User: The target is a reverse transcriptase zinc-binding domain-containing protein from Paniceae, possibly just one domain of it.

Target sequence: MSRQWPCNPVCSLCNQEQETAAHLVLHCSFARQVWERMEEWTQQLVRLPENGIEIVDWWQKELVQLPKKTRKLKAAMMMYCAWNLLKERNRRVFEQKIKNPAEVMQEIKLEVDTRKLACGGPEFS

Starting nanobody sequence: EVQLVESGGGLVQAGGSLRLSCVASGITDGPYPMAWYRQPPGNERDWVATIVNPFLLYADSVKGRFTVSRDNAKNTLYLQMNSLEPEDTATYYCWDIRRNIWGQGTLVTVSS

Here is the predicted structure of the unmutated complex.
Amino acid sequence: MSRQWPCNPVCSLCNQEQETAAHLVLHCSFARQVWERMEEWTQQLVRLPENGIEIVDWWQKELVQLPKKTRKLKAAMMMYCAWNLLKERNRRVFEQKIKNPAEVMQEIKLEVDTRKLACGGPEFS
Amino acid sequence: EVQLVESGGGLVQAGGSLRLSCVASGITDGPYPMAWYRQPPGNERDWVATIVNPFLLYADSVKGRFTVSRDNAKNTLYLQMNSLEPEDTATYYCWDIRRNIWGQGTLVTVSS
């Protein structure tokens, strides 16, 4: 007779609130520390999300009225951050390994540098 | 209140160079993402370049000829324009992306 493990909806990044997509990506205290580092690094191009904003509203608000290349860059930066928060959540849940916000930020920087080389290679020369 | 003032425009022969400046006043906290736009006579504003750490982005029409840079100590954004062509004739504006603030513009005329 197998027994189901209790499902724990608590966010593995902060261990304080229920895990939802909006919490994990935008509002978690761990996530906000990563967004603060992104804001500093990008000289406020990427902004710390407003408290309580919904993901669709956040995406739309942050990407209005920008030149196409600038909008694509900003959207990519926002996605790298969200993706790396998801990867850290998965690392904690499935691999039992932990990175702090500064280490997650370093992973984001590495991915940006890799994509910069791919995007800025021969096609931009 | 932040204000942007462009300068350095003028008349230049095709193949020549100009350096535009955009001085930001009223800034009290660090550099922000900035862009250059241009408005050719009778046309809408076209994006030219964006500077945001760690990236520099250029419109295809100016890539390899124009270079954007900044001096954070002077709160000044620069646009170095080389190999100018008559099609580069426009009023050039700087734009503070974070605040959505535009300068008044500086006219560049490239004669053939």

All structures and binding effects here are predicted, not measured.

Numbering each chain sequentially, what happens on changing the nanobody's proline 31 to asparagine?

Reply: The edit is predicted to impair binding. Pro31, in CDR1, rests against the target's Gln43, while the mutant cannot be placed on the target with confidence. Losing proline's rigid ring may loosen the loop. The starting design remains the baseline.

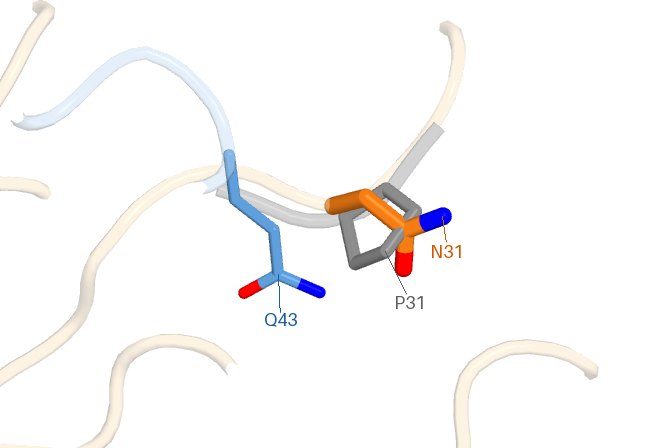
Proline 31 to asparagine beside the target's Gln43, with the old side chain gray, the new one orange and target residues blue. Dashes in these pictures mark polar contacts in a single prediction; the text follows the consensus of the predictions, so the two can differ.

User: What about threonine 50 to glutamine?

Reply: Predicted affinity is much lower. Thr50, in CDR2, hydrogen bonds to the target's Thr70, and the mutant has no reliable pose. Glutamine can also form hydrogen bonds, but it may be too long for this one. The baseline stays.

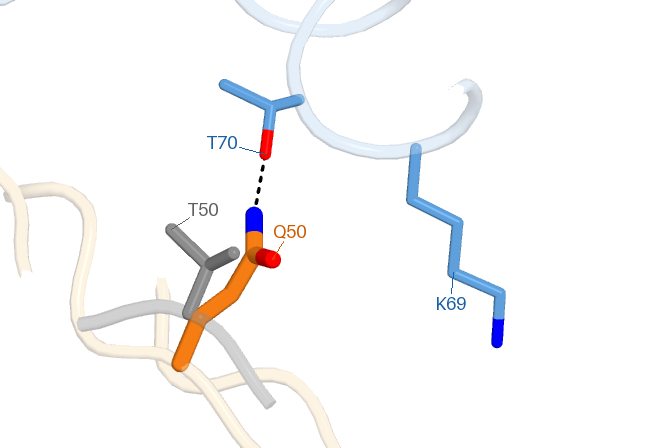
Threonine 50 to glutamine, with the target's Lys69 and Thr70.

User: And isoleucine 97 to threonine?

Reply: This is predicted to impair binding severely. Ile97, in CDR3, only grazes the target's Leu66 and Thr70, yet with threonine the placement becomes uncertain. Such light contacts do not explain so large a loss, and Ile97 is kept.

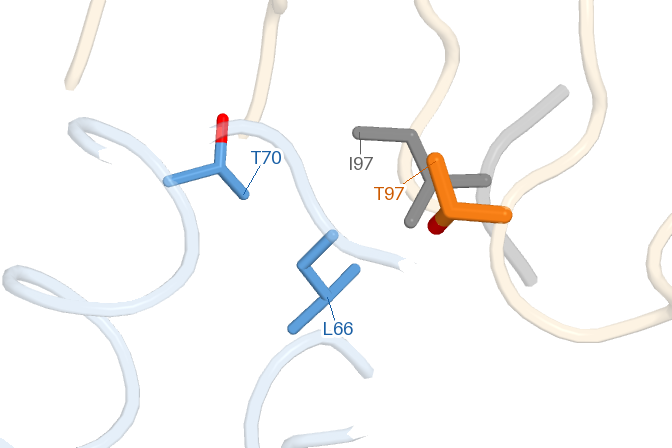
Isoleucine 97 to threonine, with the target's Leu66 and Thr70.

User: How does isoleucine 97 to phenylalanine compare with the baseline?

Reply: Predicted affinity is lower, though the drop is smaller than with threonine. Again no dependable pose emerges. Phenylalanine preserves hydrophobic character near the target's Leu66, which may soften the loss, but its flat ring may fit less well than branched isoleucine. It is not adopted.

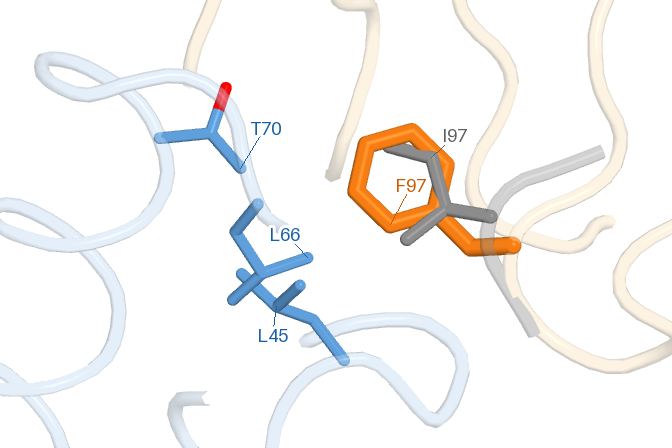
Isoleucine 97 to phenylalanine, with the target's Leu45, Leu66 and Thr70.

User: What does proline 33 to serine do?

Reply: It is predicted to improve binding. Pro33, in CDR1, lies against the target's Gln43, Gln44 and Leu45. Ser33 instead hydrogen bonds to the backbone of the target's Thr42 and Gln43, and makes a backbone-to-backbone hydrogen bond with Gln43. Serine offers a hydroxyl and a backbone NH, both absent in proline, which probably suits this exposed stretch of target backbone. This mutant becomes the baseline.

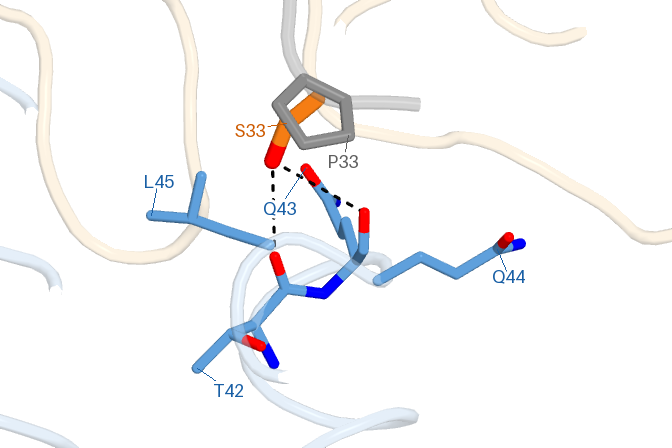
Proline 33 to serine, with the target's Thr42, Gln43, Gln44 and Leu45.

User: Suppose we combine aspartate 29 to asparagine, serine 33 to proline and isoleucine 97 to glutamate.

Reply: Predicted affinity falls sharply, and the complex cannot be modelled confidently. In the baseline, Asp29 brushes the target's Gln44, and Ile97 brushes its Leu45 and Leu66. Restoring proline removes Ser33's hydrogen bonding groups, while glutamate brings charge near two leucines. Either could contribute, and none of the three edits is kept.

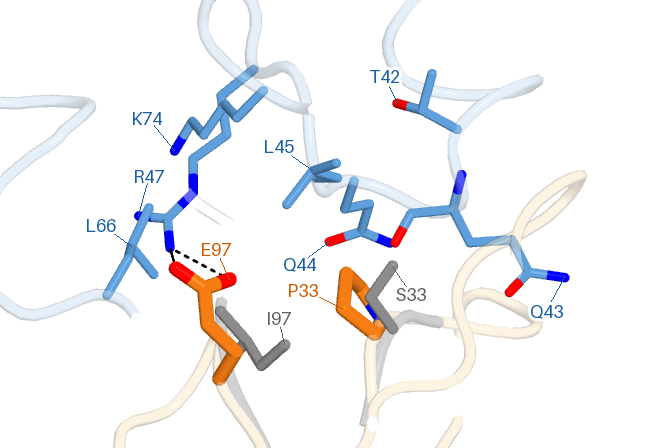
Serine 33 to proline and isoleucine 97 to glutamate, with target residues including Gln43, Leu45 and Leu66.

User: What about proline 31 to asparagine, asparagine 53 to arginine and phenylalanine 55 to tyrosine?

Reply: Together they are predicted to impair binding greatly. Asn31 adds hydrogen bonds to the target's Glu40 backbone and Gln44. In CDR2, Arg53 stays against the target's Trp41 and Gln43 but loses Asn53's hydrogen bond to the Trp41 backbone. Tyr55 meets the same target residues as Phe55: Leu73, Met77 and Val112. The lost bond or a hydroxyl in that hydrophobic patch could be costly, but neither is isolated. The baseline holds.

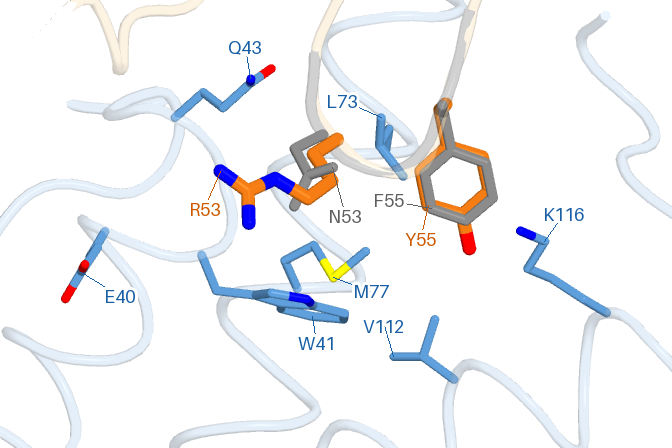
Phenylalanine 55 to tyrosine and asparagine 53 to arginine, with target residues including Trp41, Gln43, Leu73 and Met77.

User: And aspartate 29 to tyrosine, proline 31 to asparagine and proline 54 to glutamate?

Reply: Predicted affinity is higher. Glu54, in CDR2, trades proline's contact with the target's Trp41 for a salt bridge to its Lys116, despite the like charge of Asp113 nearby. Tyr29 has no lasting target contact, and Asn31 only skims the target's Gln43 and Gln44. Elsewhere, the nanobody's Thr50, Val52 and Phe55 gain packing against Thr70, Leu73 and Trp41, respectively.

The salt bridge and closer CDR2 packing are plausible causes, but no single edit can be credited. All three enter the baseline, including Asn31, which alone was unfavorable in the starting design.

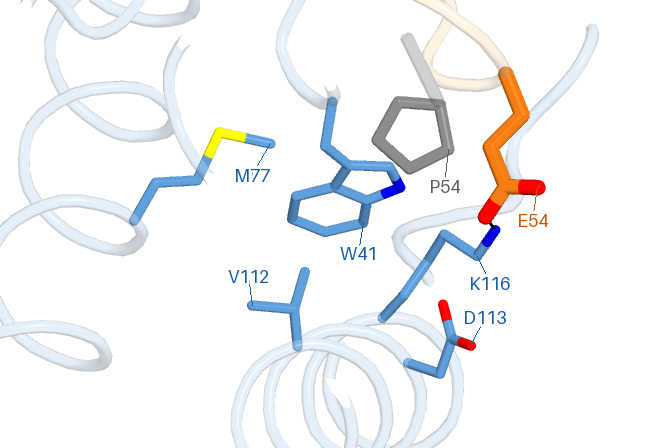
Proline 54 to glutamate, with target residues including Trp41, Asp113 and Lys116.

User: From there, what does threonine 50 to lysine do?

Reply: It is predicted to impair binding heavily, leaving no trustworthy pose. Thr50 both hydrogen bonds to and nestles against the target's Thr70. As with glutamine, a longer side chain probably cannot reproduce that close fit. Thr50 stays.

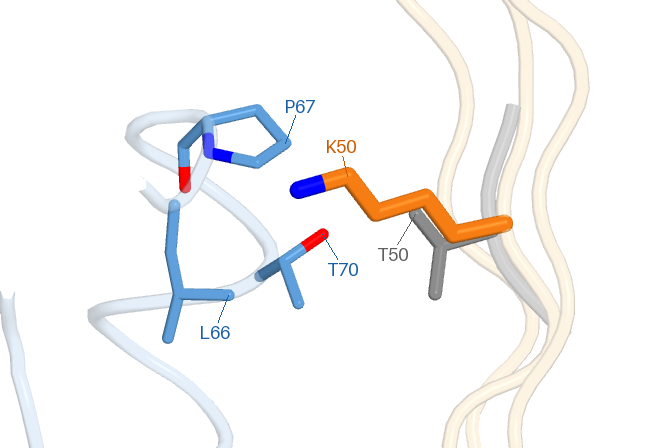
Threonine 50 to lysine, overlaid on the baseline pose, with the target's Leu66, Pro67 and Thr70.

User: How about tyrosine 32 to proline, serine 33 to lysine and tyrosine 58 to threonine?

Reply: Predicted affinity is far lower, and the mutant's position is unresolved. In the baseline, Tyr32 leans on the target's Gln44, Ser33 bonds to the Gln43 backbone, and Tyr58's backbone bonds to Lys69. Proline could distort CDR1 and lysine could crowd it, though their effects cannot be separated. The baseline is unchanged.

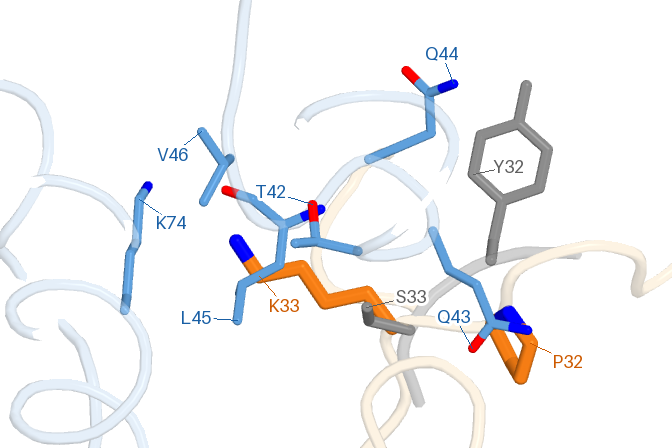
Serine 33 to lysine and tyrosine 32 to proline, overlaid on the baseline pose, with target residues including Gln43 and Gln44.

User: What about serine 33 to arginine alone?

Reply: That single edit is predicted to impair binding severely, with no convincing pose. Ser33's hydrogen bonds hold it close to the target's Gln43 backbone, where a long, charged side chain likely has too little room. Serine is retained.

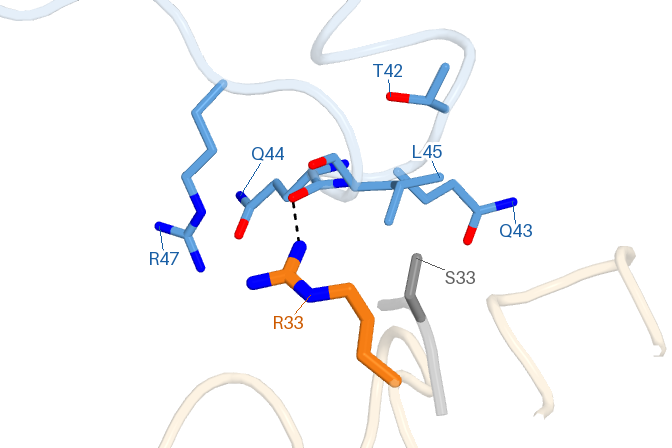
Serine 33 to arginine, with target residues including Thr42, Gln43 and Arg47.

User: And tyrosine 32 to phenylalanine, serine 33 to proline and leucine 57 to valine?

Reply: Predicted affinity drops a long way. Phe32 only grazes the target's Gln43 and Gln44, where Tyr32 sat against Gln44. Pro33 touches Gln43 and Leu45 without serine's hydrogen bonds. In CDR2, Leu57 spans the target's Lys69, Thr70 and Leu73, but the shorter valine reaches only Lys69. All three positions give something up, so the cost may be shared. None of the edits carries forward.

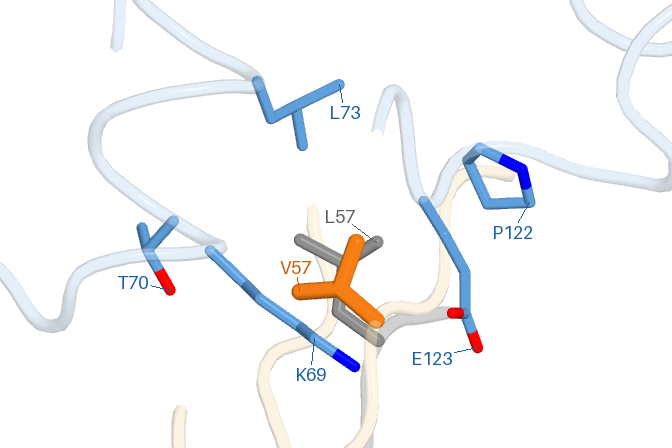
Leucine 57 to valine, with target residues including Lys69, Thr70 and Leu73.

User: What happens with isoleucine 97 to lysine?

Reply: This mutant's predicted affinity is much lower. Lys97 does lie against the target's Leu66, which isoleucine only brushed along with Leu45, but the nanobody's Thr50 loses its packing against Thr70. A charge beside hydrophobic residues may unsettle the neighboring interface, so an added contact need not help. Ile97 remains.

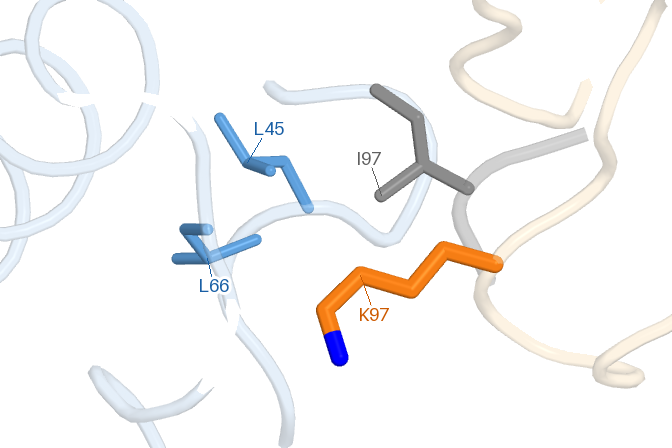
Isoleucine 97 to lysine, with the target's Leu45 and Leu66.

User: How do tyrosine 32 to phenylalanine, valine 52 to tyrosine and leucine 57 to tyrosine fare?

Reply: They are predicted to impair binding markedly, and no reliable complex results. Val52 fits among the target's Thr42, Leu45 and Leu73, and Leu57 also touches Leu73. Two large rings may overfill that space, although the lost hydroxyl at position 32, beside the target's Gln44, could matter too. The baseline stands.

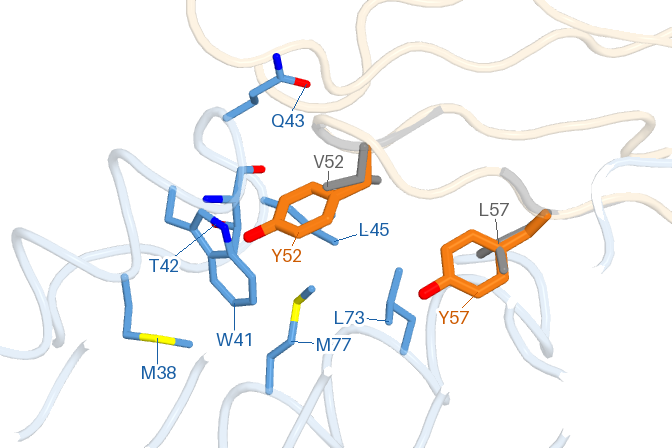
Valine 52 to tyrosine and leucine 57 to tyrosine, overlaid on the baseline pose, with target residues including Thr42, Leu45 and Leu73.

User: What about tyrosine 32 to methionine, phenylalanine 55 to tyrosine and tyrosine 58 to tryptophan?

Reply: Predicted affinity is far lower. Met32 loses tyrosine's contact with the target's Gln44 and just skims Gln43. Tyr55 keeps most of phenylalanine's contacts, losing the target's Val112 but gaining a hydrogen bond to Asp113. Trp58 preserves the backbone bond to Lys69, and the nanobody's Arg99 gains a bond to Gln44. The lost packing may outweigh the new bonds, though the contacts do not clearly account for so large a drop. These edits are set aside.

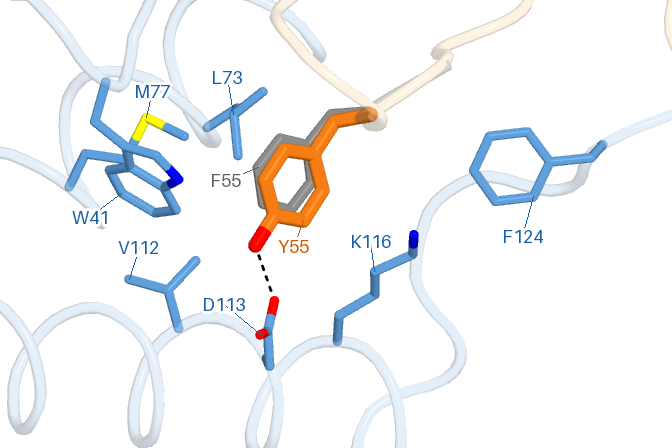
Phenylalanine 55 to tyrosine, with target residues including Trp41, Met77, Val112 and Asp113.

User: And threonine 50 to serine, leucine 57 to lysine and arginine 98 to leucine?

Reply: The combination is predicted to impair binding greatly, and its placement is uncertain. Serine lacks the methyl group that may help Thr50 fit the target's Thr70, and lysine brings positive charge toward its Lys69. Leucine's side chain cannot replace the hydrogen bond from Arg98, in CDR3, to the target's Gln44. Any of these could contribute, and the baseline stays.

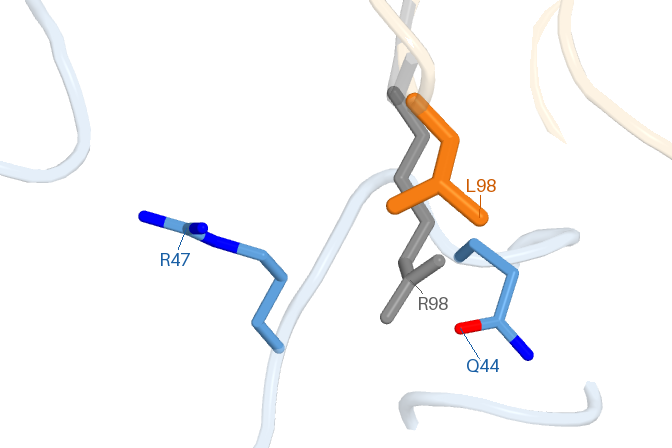
Arginine 98 to leucine, overlaid on the baseline pose, with the target's Gln44 and Arg47.

User: What about serine 33 to glutamine, tyrosine 58 to valine and arginine 98 to glutamine?

Reply: Predicted affinity is much lower. The nanobody adopts a different pose, in which none of the new residues holds a steady target contact. The original residues' hydrogen bonds to the target's Gln43, Lys69 and Gln44 are gone, suggesting that together they help set the orientation. The mutant is not kept.

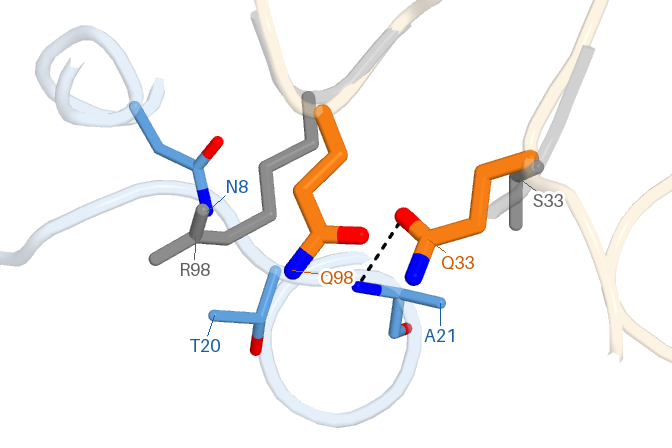
Serine 33 to glutamine and arginine 98 to glutamine, with the baseline overlaid on the new pose near the target's Asn8, Thr20 and Ala21.

User: What does asparagine 53 to proline do?

Reply: It is predicted to impair binding severely, with no dependable pose. Asn53 bonds to the target's Trp41 backbone, and uses its own backbone to bond to Gln43. Proline has neither a side-chain amide nor a backbone NH, so it probably disrupts both links. Asn53 stays.

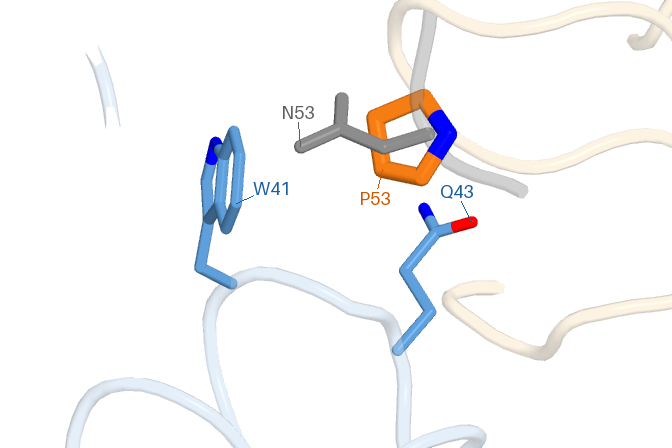
Asparagine 53 to proline, overlaid on the baseline pose, with the target's Trp41 and Gln43.

User: Which design is best overall?

Reply: The baseline carrying aspartate 29 to tyrosine, proline 31 to asparagine, proline 33 to serine and proline 54 to glutamate. Its predicted affinity is far higher than the starting design's, and its interface is modelled with confidence.

Final sequence: EVQLVESGGGLVQAGGSLRLSCVASGITYGNYSMAWYRQPPGNERDWVATIVNEFLLYADSVKGRFTVSRDNAKNTLYLQMNSLEPEDTATYYCWDIRRNIWGQGTLVTVSS

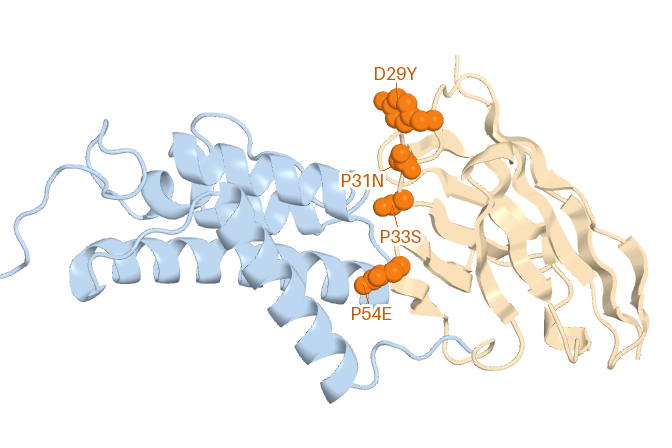
The final complex, with the target pale blue, the nanobody pale orange and side chains that differ from the start as orange spheres.

User: What does this target want from a binder?

Reply: Along the target's Trp41 to Gln44, the predictions favor compact hydrogen bonding residues, Ser33 and Asn53, supported by Tyr32 and Arg98 against Gln44. They favor Thr50 opposite the target's Thr70, and Ile97 near its Leu45 and Leu66.

The hydrophobic surface around the target's Leu73, Met77 and Val112 appears to suit Val52, Phe55 and Leu57, with Glu54 pairing with Lys116 at its edge, though these positions were only edited in combinations. The target's Lys69 is held by Tyr58's backbone and the framework's Trp47 and Asp60.

The predictions argue against proline at 33 or 53, long side chains at 33 or 50, and polar, charged or aromatic replacements at 97. More tentatively, they disfavor tyrosine at 52, 55 or 57, and extra hydrogen bonds gained at the expense of packing.